# Substitutions in a Minibinder Against an S4 Domain Protein

One lysine stands out on the target, an RNA-binding S4 domain-containing protein from Bacteroidota: it meets the starting 81-residue minibinder through both salt bridges and hydrogen bonds. All structures here are models, and every effect on binding comes from a computed score rather than a measurement.

Target sequence: MGAGVRIDKYLWAVRLFKTRSIAAEACKKGRVTIGGMSVKSSRIIKEGEEIDIRIAPITRRFKVLDVAEKRMGAKLTPDFVKDITPPDQLEMLELARLASNANRDRGMGRPTKKDRRDLERLQDGDWDI

Starting binder: PSAIEMSKEAMLELLRAFDDVGKLVNAVERILDRADGDDEAEERLRRIIKNLDAINYSQWLTFKELKEILKELKELEAEAQ

Substitutions are always in the binder. Each variant is compared with its parent, the best design so far.

## Arginine 16 to tyrosine

Q: In the binder's first helix, Arg16 lies against target Asn103 and Arg106. How does tyrosine fare there?

A: The variant ranks higher and becomes the parent. Tyr16 keeps both contacts and adds target Ala102, while binder Glu29 reaches target Ala56. The neutral ring probably helps by preserving packing without repelling Arg106.

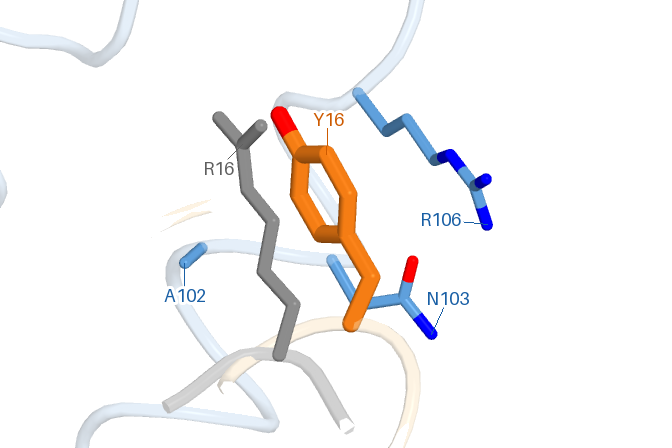
Arginine 16 to tyrosine, with the old side chain gray, the new one orange, and target Ala102, Asn103 and Arg106 blue. Throughout, dashed lines are the polar contacts of just the one model drawn; some don't hold up in repeat predictions, and the text doesn't count them.

## Asparagine 56 to tyrosine, tyrosine 57 to histidine

Q: In the second helix, Asn56 grazes target Met92, while Tyr57 rests on it and hydrogen-bonds to target Asp88. What does this pair of substitutions do?

A: The score is about level, so the parent stays. Tyr56 settles against target Pro57 and Met92, but His57 loses the hydrogen bond, and binder Ile49 leaves target Arg54. Gains and losses may cancel.

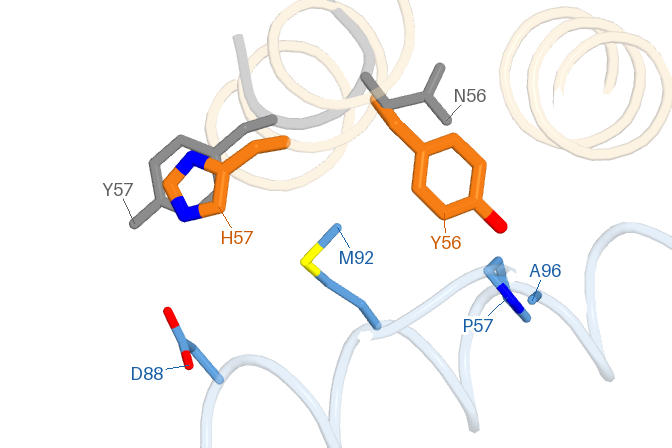
Asparagine 56 to tyrosine and tyrosine 57 to histidine, near target Pro57, Asp88 and Met92.

## Leucine 15 to glutamate

Q: Leu15, in the first helix, sits against target Leu95 and Ala99. What happens with glutamate?

A: It is predicted to impair binding and is dropped. Glu15 trades both contacts for target Leu122. A charge beside this nonpolar surface likely costs more than new contacts elsewhere repay.

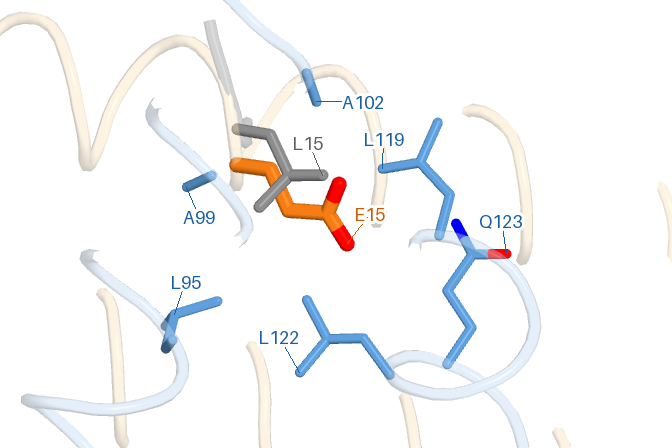
Leucine 15 to glutamate, with target Leu95, Ala99 and Leu122.

## Lysine 23 to arginine, glutamate 42 to glutamine

Q: First-helix Lys23 brushes target Asn103, and second-helix Glu42 forms a salt bridge with target Lys29. How do arginine and glutamine compare?

A: The variant ranks alongside the parent and is not kept. Arg23 remains peripheral, and Gln42 only skims target Lys28 and Lys29. The lost salt bridge may be worth little, as is common for ion pairs exposed to water.

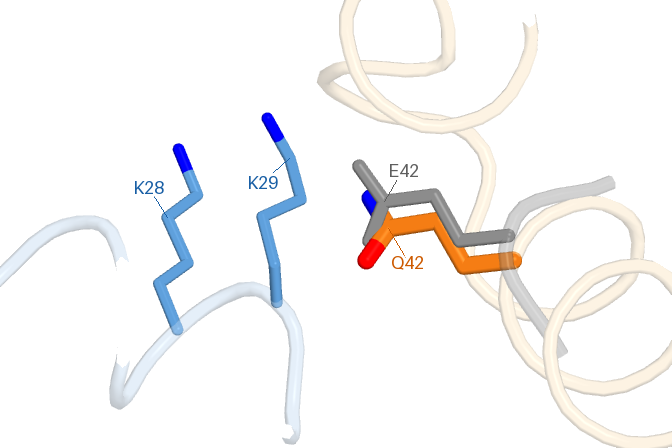
Glutamate 42 to glutamine, beside target Lys28 and Lys29.

## Arginine 46 to glutamine, asparagine 56 to glutamine, tryptophan 60 to phenylalanine

Q: Along the second helix, Arg46 hydrogen-bonds to the backbone of target Lys29, Asn56 grazes target Met92, and Trp60 covers target Asp88, Glu91 and Met92. What if all three change?

A: The combination scores above the parent and replaces it. Gln46 bonds to the backbones of target Lys28 and Lys29, Phe60 adds target Leu95, and Gln56 stays marginal. Binder Phe18 also gains target Met92, and binder Asp20 pairs with target Arg106. Less positive charge near the lysines and a better-fitting ring may both help, but neither is tested alone.

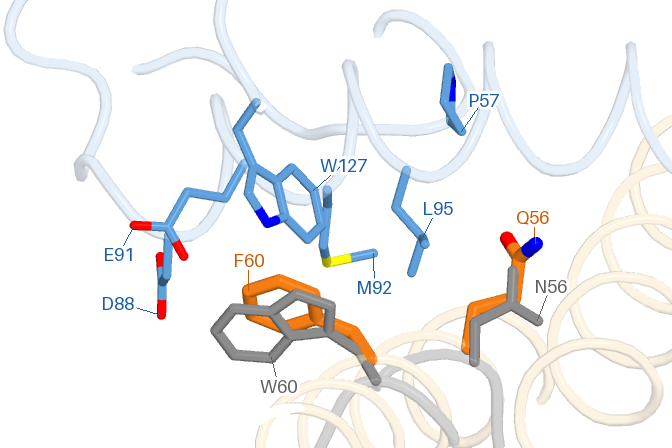
Tryptophan 60 to phenylalanine and asparagine 56 to glutamine, with target Asp88, Glu91, Met92 and Leu95.

## Leucine 15 to alanine

Q: Binder Leu15 still touches target Leu95 and Ala99. What does shortening it do?

A: Predicted binding hardly changes, and leucine stays. Ala15 keeps Ala99 and exchanges Leu95 for target Leu122, while binder Lys8 reaches target Gln123. This suggests that glutamate's penalty owes more to its charge than to the missing leucine.

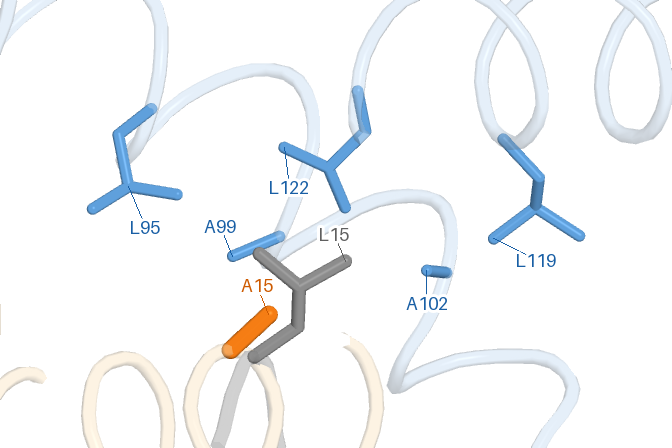
Leucine 15 to alanine, near target Leu95, Ala99 and Leu122.

## Phenylalanine 18 to tyrosine

Q: First-helix Phe18 nestles against target Met92, Leu95 and Ala96. Does adding a hydroxyl matter?

A: The substitution is computed to be neutral and is set aside. Tyr18 gives up Met92 for target Ala99, apparently exchanging one nonpolar contact for a comparable one.

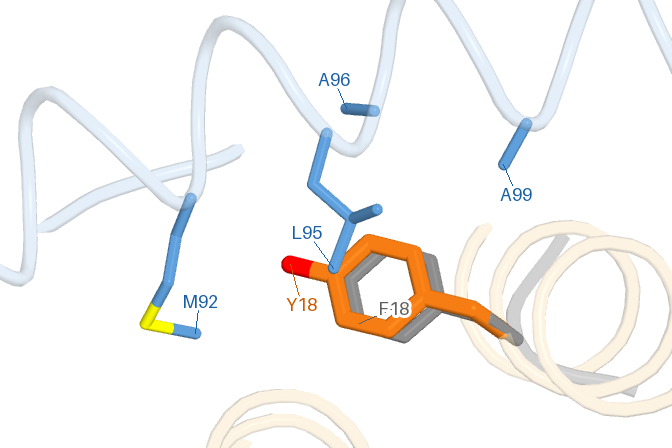
Phenylalanine 18 to tyrosine, with target Met92, Leu95, Ala96 and Ala99.

## Leucine 12 to phenylalanine

Q: Leu12, in the first helix, contacts target Pro111 and Leu119. How does an aromatic ring compare?

A: It scores about the same, leaving the parent in place. Phe12 adds target Ala102, Asp115 and Arg116. The contacts do not explain why this broader reach earns nothing.

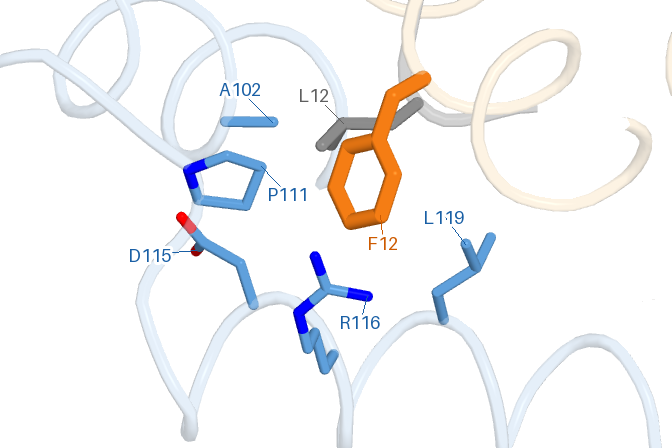
Leucine 12 to phenylalanine, among target Ala102, Pro111, Asp115, Arg116 and Leu119.

## Glutamate 9 to aspartate, phenylalanine 18 to tryptophan

Q: First-helix Glu9 has no lasting partner, while Phe18 touches target Met92, Leu95 and Ala96. What follows from a shorter acid and a larger ring?

A: The variant ranks far lower and is discarded. Asp9 pairs with target Arg116 and Trp18 adds target Ala99, yet binder Tyr16 loses its packing against target Ala102 and Asn103. The bulky ring may displace the helix, though the aspartate could also contribute.

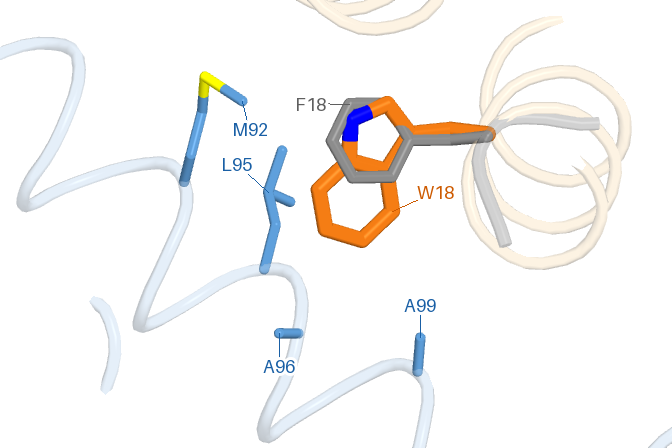
Phenylalanine 18 to tryptophan, against target Met92, Leu95, Ala96 and Ala99.

## Valine 25 to alanine, glutamate 42 to methionine

Q: First-helix Val25 scarcely reaches target Arg54, and binder Glu42 pairs with target Lys29. How do alanine and methionine fare?

A: Together they are superior by the score, and both carry forward. Ala25 remains marginal, while Met42 lies along target Lys28 and Lys29. Lysine's long hydrocarbon stem plausibly suits methionine, although alanine's share cannot be separated.

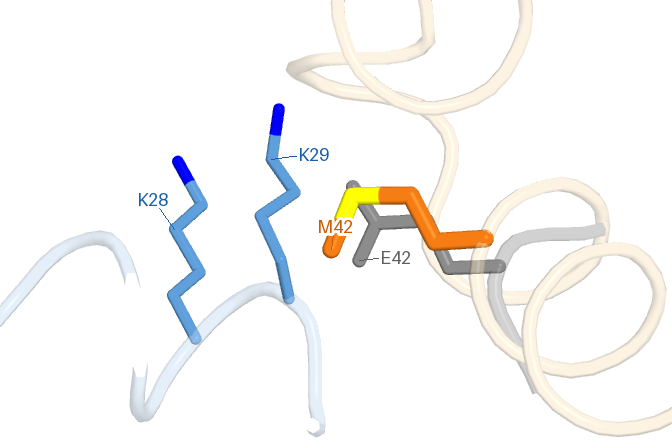
Glutamate 42 to methionine, beside target Lys28 and Lys29.

## Methionine 42 to histidine, aspartate 53 to glutamate

Q: In the second helix, Met42 leans on target Lys28 and Lys29, and Asp53 forms a salt bridge with target Arg54. What does changing both do?

A: The pair is computed to be unfavorable, so the parent stands. Glu53 keeps its salt bridge, but His42 hardly meets the lysines, and binder Asp36 loses its pairing with Lys29. Lost packing at position 42 is a likely, though unisolated, cause.

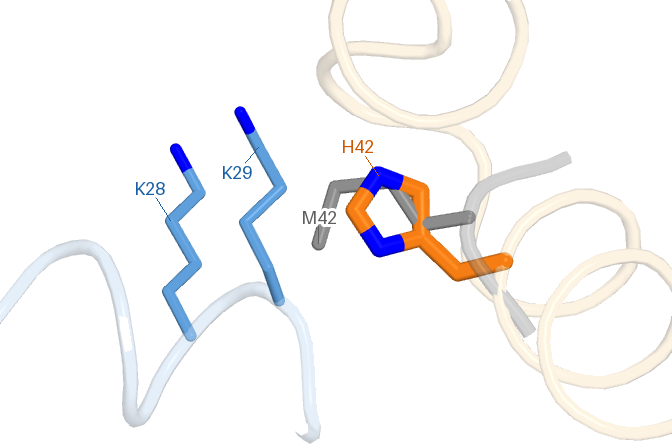
Methionine 42 to histidine, with target Lys28 and Lys29.

## Glutamate 9 to arginine

Q: Binder Glu9 makes no persistent contact with the target. What does reversing its charge do?

A: The ranking is essentially unchanged, and glutamate stays. Arg9 finds no stable partner either, which probably explains the indifference.

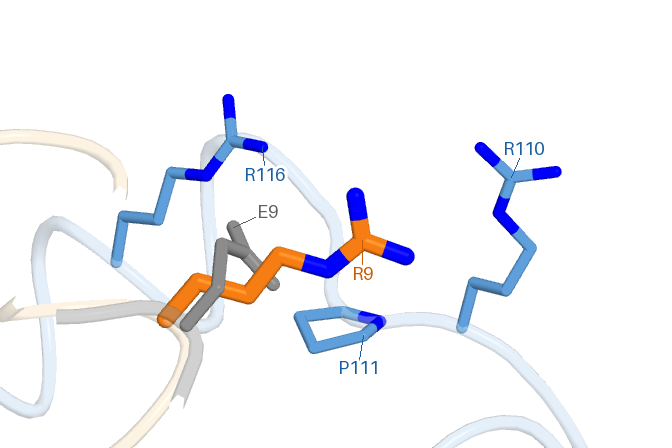
Glutamate 9 to arginine, with target Arg110, Pro111 and Arg116.

## Aspartate 19 to asparagine

Q: First-helix Asp19 touches target Ala99 and hydrogen-bonds to target Asn103. How does the neutral amide compare?

A: It scores level with the parent and is not adopted. Asn19 still touches both residues, but neither it nor binder Asp20 now hydrogen-bonds to Asn103. Those bonds may add little over bonding to water.

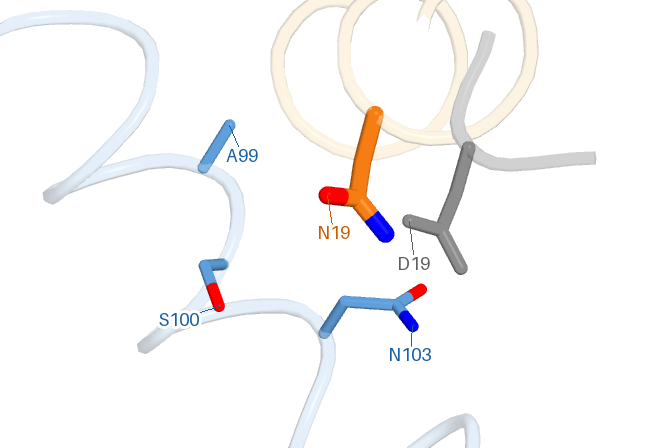
Aspartate 19 to asparagine, near target Ala99, Ser100 and Asn103.

## Glutamine 56 to asparagine, glutamate 65 to arginine

Q: In the second helix, Gln56 skims target Pro57 and Met92, while Glu65 has no regular partner. What is the effect of replacing them?

A: Predicted binding is much the same, and the parent remains. Asn56 only brushes Met92, and Arg65 stays unengaged. This hints that glutamine 56 contributes little to the earlier triple substitution.

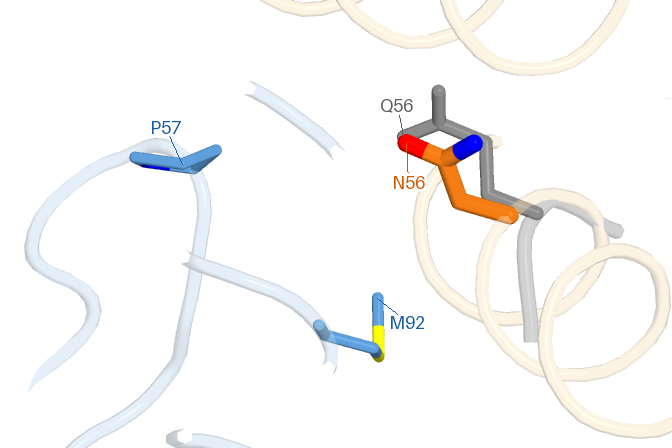
Glutamine 56 to asparagine, near target Pro57 and Met92.

## Leucine 32 to tyrosine, aspartate 53 to glutamine

Q: First-helix Leu32 rests on target Lys29 and bonds to it through its own backbone, while binder Asp53 pairs with target Arg54. How do tyrosine and glutamine fare?

A: The variant scores far below the parent and is dropped. Tyr32 still contacts Lys29 and Gln53 touches Arg54, but Arg54 loses its salt bridges to binder positions 29 and 53, and Lys29 loses binder Asp36. Disruption of this charge network probably matters, with either substitution possibly responsible.

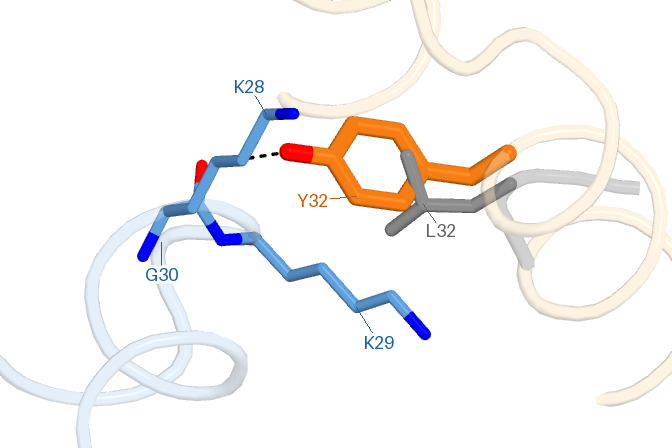
Leucine 32 to tyrosine, beside target Lys28, Lys29 and Gly30.

## Glutamate 9 to glutamine, phenylalanine 60 to valine, phenylalanine 63 to lysine

Q: Binder Glu9 is unengaged, Phe60 covers target Asp88, Glu91, Met92 and Leu95, and second-helix Phe63 also meets Leu95. What happens when all three change?

A: They are predicted to impair binding severely and are not kept. Val60 retains only Met92, Lys63 scarcely reaches Leu95, and Gln9 remains free. Binder Phe18 also loses Met92. Stripping aromatic cover from this hydrophobic patch is the likeliest cause.

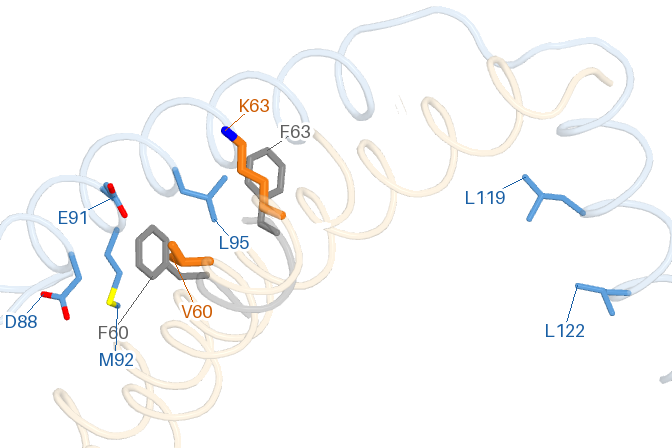
Phenylalanine 60 to valine and phenylalanine 63 to lysine, with target Asp88, Glu91, Met92 and Leu95.

## The final design and what the target wants

The best design is the variant that introduces Ala25 and Met42, inheriting Tyr16, Gln46, Gln56 and Phe60. It ranks far higher than the start, and its interface is predicted with confidence.

Final binder: PSAIEMSKEAMLELLYAFDDVGKLANAVERILDRADGDDEAMERLQRIIKNLDAIQYSQFLTFKELKEILKELKELEAEAQ

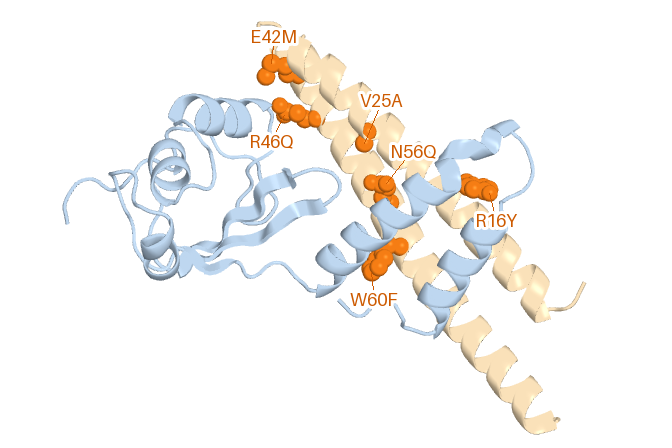
The final complex, with the target pale blue, the binder pale orange, and side chains that differ from the start as orange spheres.

The predictions favor nonpolar cover for target Met92, Leu95, Ala96 and Ala99, supplied by binder Leu15, Phe18, Phe60 and Phe63. Alanine is tolerated at position 15 and tyrosine at 18. Beside target Arg106, binder position 16 does better with tyrosine than arginine.

Around target Lys28, Lys29, Arg31 and Arg54, the favored binder offers acids at positions 29, 33, 36 and 53. Its Met42 lies along the lysines and its Gln46 bonds to their backbone, though both arrive alongside other substitutions.

The predictions argue against glutamate at binder position 15. Less directly, combined substitutions warn against tryptophan at 18, histidine at 42, tyrosine at 32 with a neutral residue at 53, and removing the rings at 60 and 63. Extra contacts alone do not ensure better predicted binding.